Designing a minibinder for a Roseibium type III secretion system chaperone

The target is a type III secretion system chaperone from Roseibium sp.: MNSSRAEKLDLLCSETFRLLGSGAATACRDPDIWVLEFETGPPCFLVPVEKTGSFLLTAPVAPLPGHRREALYKLLFLANEQSMTADGVRLGLDGAEGDVTLTVDLGDTDIPPQLFLEALKNFRSLQEIWSTIIVTWQGQETHGGEAAAAVAEPTEWLRI

The starting binder: MAFSWFSNEAAPLSEEDVEEIKEIAKDFLTSVDGPDMTLSDMRELLRILPDAFPERLARNRRR

Here is the predicted structure of the unmutated complex.
């Protein structure tokens, strides 16, 4: 880990959280990751990318559901298609746990604290919105509808 | 004004805005007819989401 980059990220977090207000957020280093914890809501993570000198803001948004995964994957691909043209957030999967993740590349650490604060607020808003979408979609009654559709249109076994 | 999104003329989403978007998304998801969302349903859902990061932010940092 480059100690100069670590110092810049420490300063960025310190300056940004001062703008948020006393006690609103903290940053703790895990060896290569900054864990950002907030008074309310889930944590986010800053991850430096050594090869490019950039850093990522990333967080899990929801566990990958045990069912209806195909439609969810299509949704994530469409969301990423939209983001590719706008250089925005990216949705992915945590390979280890299978969580759906939200990620944005913030460029190098020269980002002004005020701009980082706005990016962080928007990122956390999307984290919350995507969590709601996935949890709501997962919680819908899928057995009756999917079972009926599967009997009428057994597309998965037809793809041989 | 090249940077109006980051000026005092632009503001991030409020908590009320976020809650409204969440309710709209939930209502949309519960209103989808049939066993799964169609591609059109998915694109409509994605249209209600806010732009997370303005294109200008990414360009200015990388260019």
């Amino acid at each position: 880990m480059n100690s100069s980059r670590a110092e810049k990220l420490d300063l960025l977090c310190s300056e940004t959280f001062r703008l948020l207000g006393s006690g609103a957020a903290t940053a703790c280093r895990d060896p290569d990751i900054w864990v950002l914890e907030f008074e309310t809501g889930p944590p986010c993570f800053l991850v430096p990318v050594e090869k490019t000198g950039s850093f990522l803001l990333t967080a899990p948004v929801a566990p990958l559901p045990g069912h209806r995964r195909e439609a969810l994957y299509k949704l994530l691909f469409l969301a990423n298609e939209q983001s590719m043209t706008a250089d925005g957030v990216r949705l992915g999967l945590d390979g280890a746990e299978g969580d759906v993740t939200l990620t944005v590349d913030l460029g190098d650490t020269d980002i002004p604290p005020q701009l980082f604060l706005e990016a962080l607020k928007n990122f956390r808003s999307l984290q919350e919105i995507w969590s709601t979408i996935i949890v709501t979609w997962q919680g819908q009654e899928t057995h009756g509808g999917e079972a009926a559709a599967a009997v009428a249109e057994p597309t998965e076994w037809l793809r041989i | 004004m090249a940077f109006s999104w980051f000026s005092n003329e632009a503001a991030p989403l409020s908590e009320e805005d976020v809650e409204e978007i969440k309710e709209i998304a939930k209502d949309f998801l519960t209103s989808v007819d049939g066993p799964d969302m169609t591609l059109s349903d998915m694109r409509e859902l994605l249209r209600i989401l806010p732009d997370a990061f303005p294109e200008r932010l990414a360009r200015n940092r990388r260019r």

Every structure and outcome here is a computed view of the interface, not a laboratory result.

Round 1. The starting binder is our reference, the design to beat. Suppose we give it L29→Q, L46→I, E55→D and R61→M. What happens to binding? Prediction: it decreases sharply, and the reference stays. In the reference, L29 in helix 1 rests against the target's I133, T136 and W137, while L46 in helix 2 meets the target's L75, L78, A79 and W130. The variant cannot be placed reliably. Polar glutamine and differently branched isoleucine may fit these greasy patches poorly, and are likelier culprits than the changes at peripheral E55 and R61.

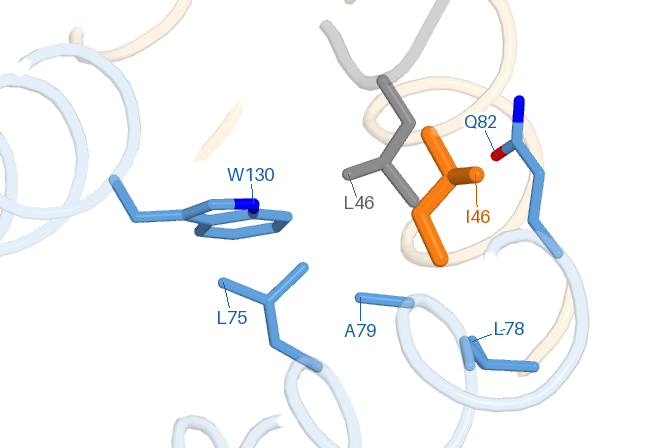
L46→I near the target's L75, L78 and W130, with the old side chain gray, the new one orange and target residues blue. The close-ups each come from a single predicted structure, whose polar contacts are dashed; only those that persist from model to model count as bonds in the text.

Round 2. Is V18→M, L46→R, A58→Q and R62→Y a gain, a loss or neutral for binding? Prediction: a large loss, with no dependable placement, so we keep the reference. V18 in helix 1 normally lies against the target's S125, E128 and I129, whereas A58 and R62 make no lasting contact. Arginine at 46 would bring charge into a hydrophobic site, a plausible cause, though the longer methionine could also contribute.

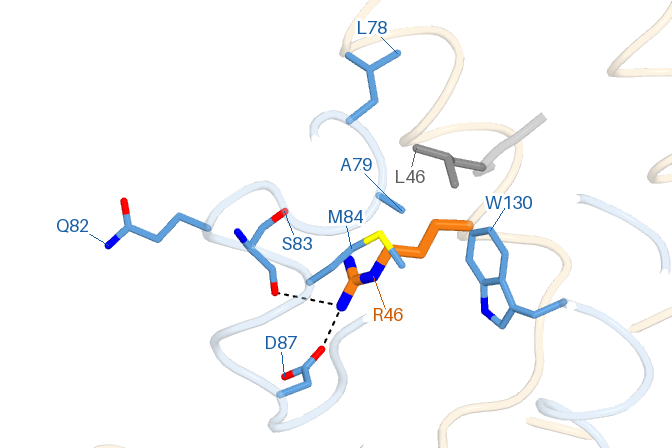
L46→R with the target's L78, A79, Q82 and W130.

Round 3. With M42→K and A52→I, is binding tightened or loosened? Prediction: greatly loosened, by the look of it, and both changes are dropped. In helix 2, M42 spans the target's A71, K74, L75 and L78, and A52 touches the target's L126 while its backbone hydrogen-bonds to N122. The variant finds no convincing position. Lysine may be repelled by the target's K74, and isoleucine may crowd the backbone bond.

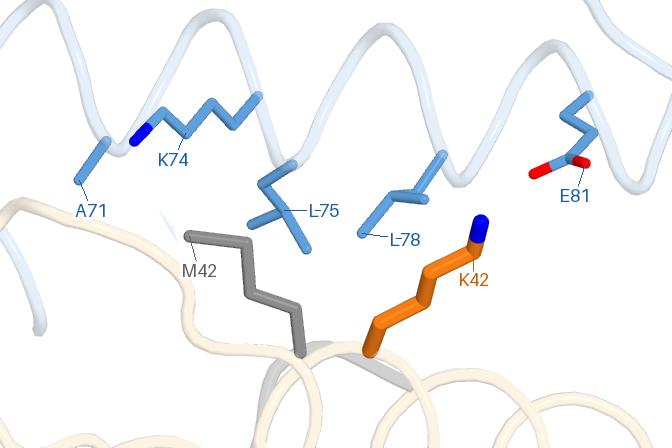
M42→K by the target's A71, K74, L75 and L78, with the variant laid onto the earlier design's pose.

Round 4. True or false: A25→E, K26→N, L29→W and F53→S change binding very little. Prediction: false; it deteriorates badly, and the reference stands. A25 grazes the target's I133, K26 lies along its T132 and T136, and F53 nestles among its V89, V104, A119 and F123. No trustworthy complex emerges. Charge beside I133, extra bulk at 29 or loss of the ring at 53 could each be responsible.

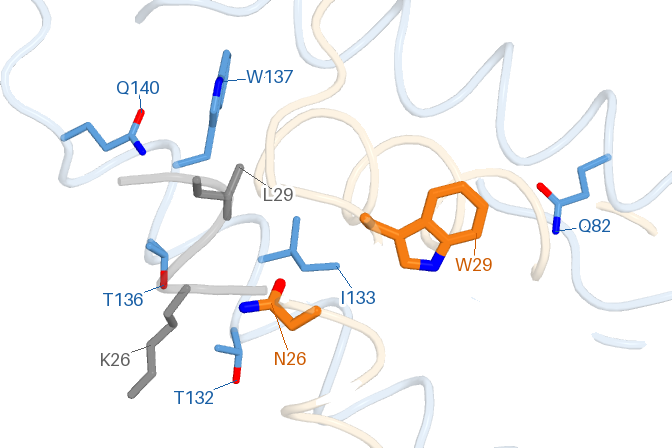
L29→W and K26→N near the target's T132, I133, T136 and W137, with the variant laid onto the earlier design's pose.

Round 5. In short, what is the expected effect of A10→I and L39→E? Prediction: essentially none, and neither is kept. Position 10, in the N-terminal loop, has no steady partner either way, and position 39, in helix 2, only brushes the target's L78. The binder shifts, bringing its W5 against the target's N122 and its R43 against the target's L78, with no apparent net benefit.

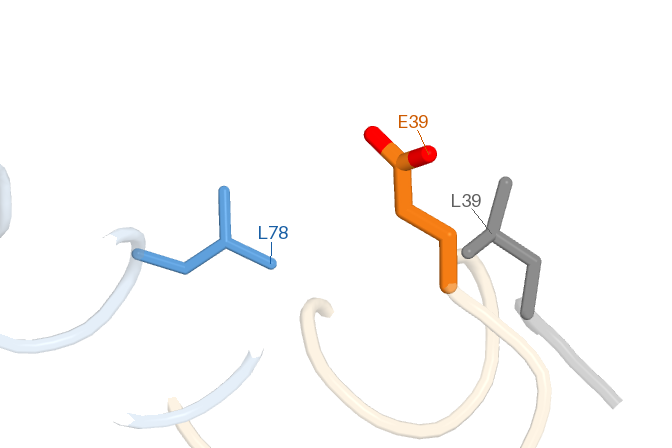
L39→E near the target's L78, with the old binder laid onto the new pose.

Round 6. Suppose we introduce L49→K and L57→V. What happens to binding? Prediction: it falls steeply, leaving the reference in place. Both leucines belong to helix 2, with L49 against the target's W130 and I133 and L57 against its L115. The variant's placement is uncertain. Burying a lysine is probably costly, and the shorter valine may not reach its partner.

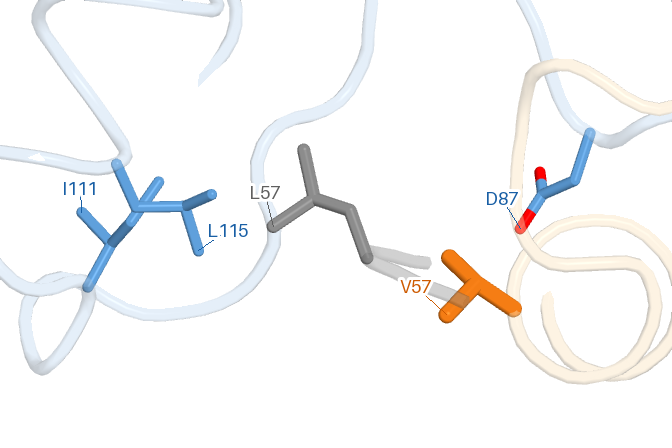
L57→V near the target's I111 and L115, with the variant laid onto the earlier design's pose.

Round 7. How should we label A10→I with P50→H: gain, loss or neutral? Prediction: a gain, and this becomes the reference. P50 touches the target's L126 and I129, yet neither H50 nor I10 has a steady partner. The binder repositions, and its L39 now meets the target's K74. These contacts do not really explain the gain. Removing a proline may relax helix 2, and A10→I brings no gain in round 5, but neither change is tested alone.

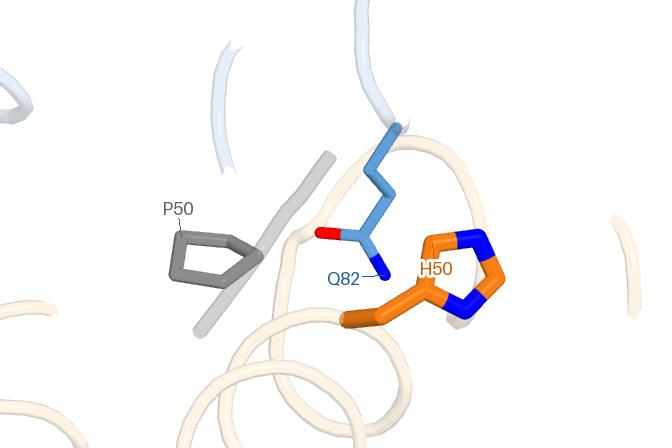
P50→H near the target's Q82, with the old binder laid onto the new pose.

Round 8. Do A2→N and L29→A tighten or loosen binding? Prediction: they seem to loosen it greatly, and we discard them. A2 has no settled contact, whereas L29 covers the target's I133 and T136 and makes a backbone hydrogen bond to its Q140. No reliable arrangement survives. Variants with glutamine, tryptophan and now alanine at 29 all fare badly, suggesting that both leucine's size and its greasiness matter.

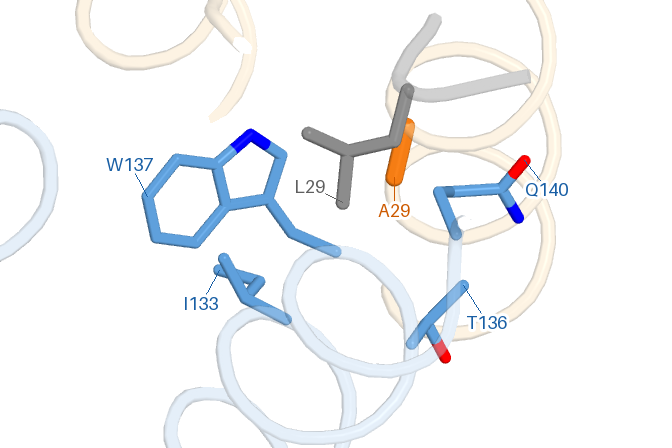
L29→A with the target's I133, T136, W137 and Q140.

Round 9. True or false: F3→A, F6→M, K22→L and T30→F leave binding much as it is. Prediction: false; it deteriorates, and the reference holds. In the loop, position 3 loses its light touch on the target's D87, and M6 only skims the target's L115 and A119, where F6 sits firmly against I111 and A119. L22 keeps its neighbours but forfeits the salt bridge to the target's E128. As the binder shifts, F30 settles against the target's T136 and Q140, but K26 leaves the target's T132 and T136. The losses apparently outweigh the additions.

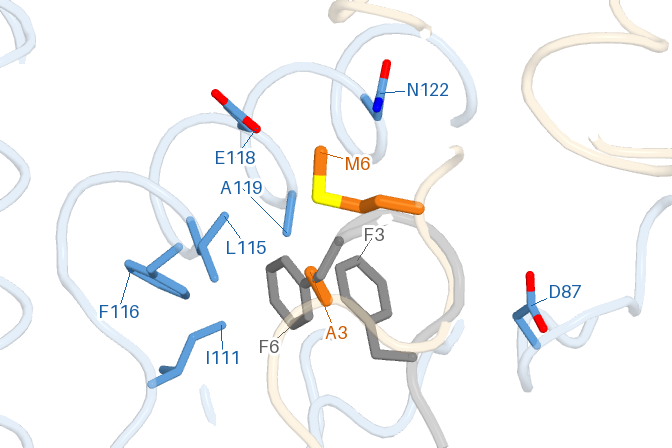
F6→M and F3→A near the target's D87, I111, L115 and A119.

Round 10. What effect should we expect from W5→F and L46→W? Prediction: greatly diminished binding, so neither is carried forward. F5 keeps the target's V89, N122 and L126 but trades A119 and F123 for D87 and V104. W46 abandons the leucine's site around the target's L75, L78 and W130 for S83 and M84, and the binder's M42 slips off the target's A71 and K74. Tryptophan looks too large here; together with the isoleucine and arginine variants, this suggests a site shaped for leucine.

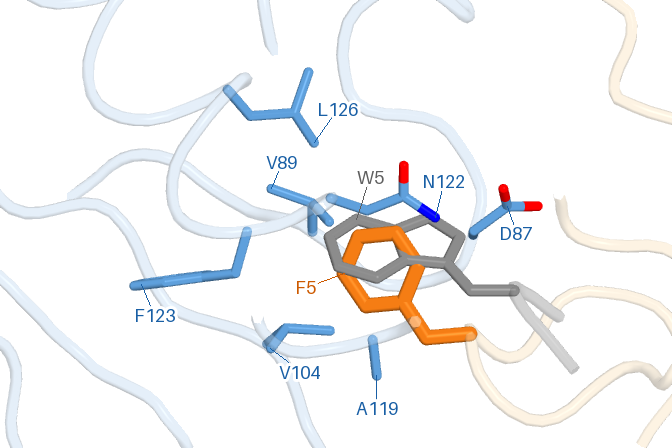
W5→F among the target's V89, V104, N122 and L126.

Round 11. Suppose we make A2→T and L39→E. What happens to binding? Prediction: it stays put, as does the reference. Position 2 remains unengaged. E39 keeps leucine's contact with the target's K74 and adds a salt bridge, while the binder's L45 loses the target's L75. A charge pair near the edge may earn little because water competes for both partners.

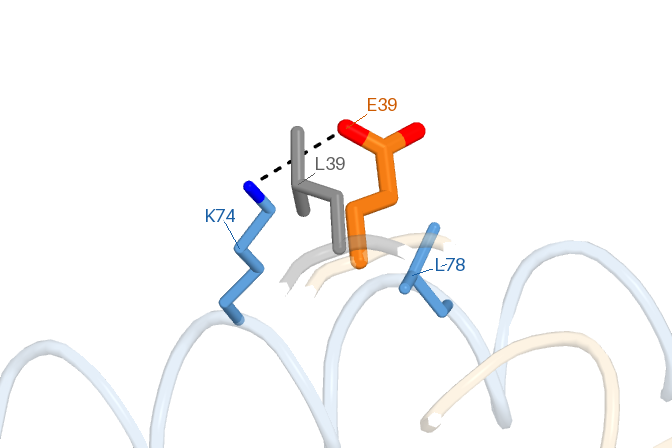
L39→E beside the target's K74 and L78.

Round 12. Gain, loss or neutral for S4→Y, P12→V, K26→I and F53→I? Prediction: a gain, and all four enter the reference. Y4 lies against the target's A86 and D87, which serine only grazes. V12 keeps proline's contact with the target's E118 and adds K121. I26 retains the target's T132 and T136, while I53 only brushes its L126, to which F53 has already retreated. Elsewhere, I10 reaches the target's E118 and A11's backbone hydrogen-bonds to its N122, though L45 leaves its L75. A better seated N-terminal loop is the likely explanation, but no single change can take the credit.

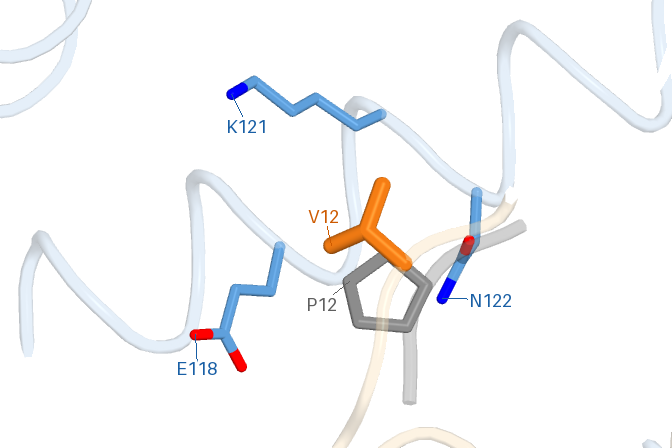
P12→V by the target's E118, K121 and N122.

Round 13. With F6→L, L13→Q, L49→W and H50→Y, is binding tighter or looser? Prediction: far looser, it appears, and the reference remains. In it, F6 contacts the target's V104, L106 and A119, and L13 lies on its S125, with a backbone bond to N122. L49 meets the target's I133, and H50 now reaches its Q82. The variant has no credible placement. Losing hydrophobic contact in the loop or overfilling the helix 2 interface could each account for that.

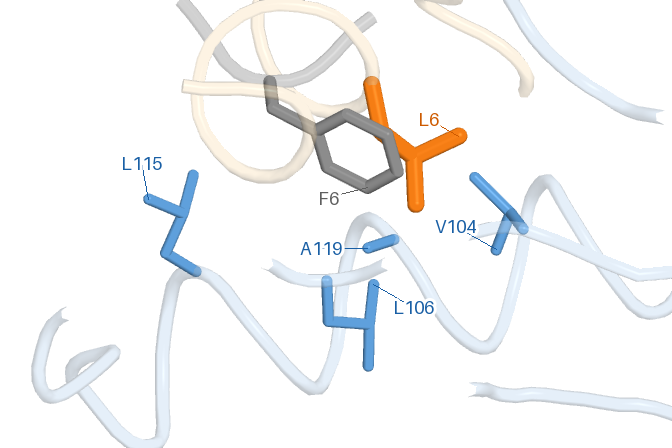
F6→L near the target's V104, L106 and A119, with the variant laid onto the earlier design's pose.

Round 14. True or false: E9→K and G34→A make very little difference to binding. Prediction: true, and we leave them out. Both are loop positions without a stable target contact before or after, which probably explains why even a charge reversal is tolerated.

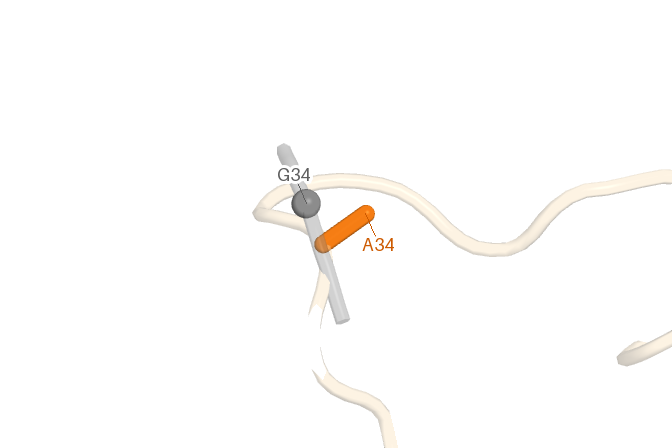
G34→A, with no target residue close enough to be drawn.

Round 15. Briefly, what do we expect of A2→V with L39→E? Prediction: no appreciable effect, so the reference is unchanged. The binder shifts, V2 finds the target's L106 where alanine has no steady partner, and E39 again forms a salt bridge with the target's K74. Extra contacts at the margins evidently need not strengthen the modelled interface.

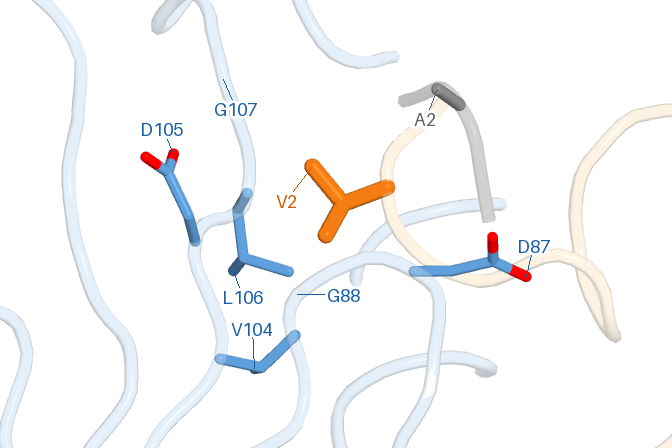
A2→V near the target's V104, D105 and L106.

Round 16. Suppose we try V12→Y and M42→V. What happens to binding? Prediction: it decreases, and both are set aside. Y12 hydrogen-bonds to the target's K121 but gives up E118. V42 holds the target's L75 and L78 but loses A71 and K74, and the binder's L46 parts from the target's L75. New contacts elsewhere, including a backbone bond from A11 to the target's E118, do not compensate. Considered alongside the lysine variant, this suggests that position 42 needs a long, uncharged side chain.

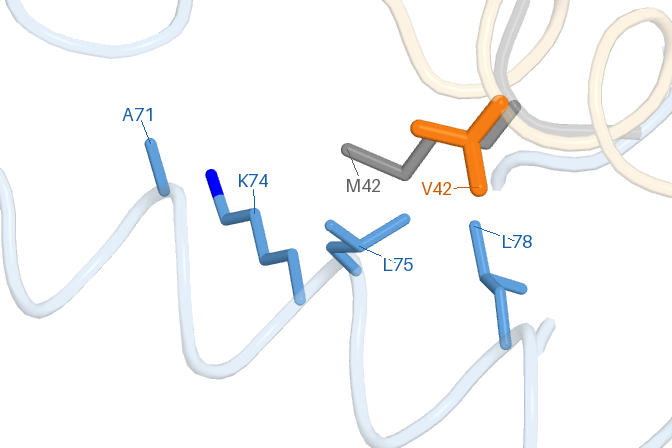
M42→V with the target's A71, K74, L75 and L78.

The best design comes from round 12, carries S4→Y, A10→I, P12→V, K26→I, P50→H and F53→I, and is predicted to bind far better than the start: MAFYWFSNEIAVLSEEDVEEIKEIAIDFLTSVDGPDMTLSDMRELLRILHDAIPERLARNRRR

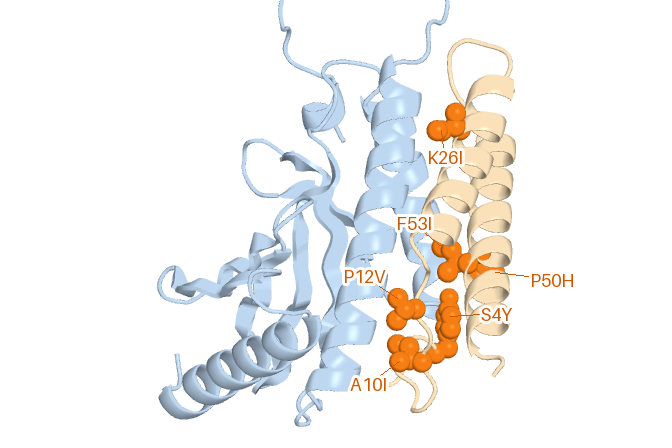
The whole final complex, with the target pale blue, the binder pale orange and side chains that differ from the start as orange spheres.

What, then, does this target want? The predictions favor well-fitted hydrophobic side chains on the binder's helices: leucines at 29 and 49 against the target's I133, leucine at 46 by its L75, L78 and W130, and methionine at 42 reaching its A71 and K74. They also favor an engaged N-terminal loop, with aromatics at 3 to 6 across the target's D87, V104, L106 and L126, aliphatics at 10 and 12 by its E118, and backbone bonds from 11 and 13 to its N122. Isoleucine at 26 and histidine in place of proline at 50 accompany the predicted gains, and the salt bridges from K22 to the target's E128 and from D36 to its R68 persist.

Since changes always come in groups, these preferences are inferences. They argue against charge at 42, 46 or 49, resizing the anchoring leucines, giving up the ring at 6, or counting on marginal contacts at 2 and 39 to improve binding.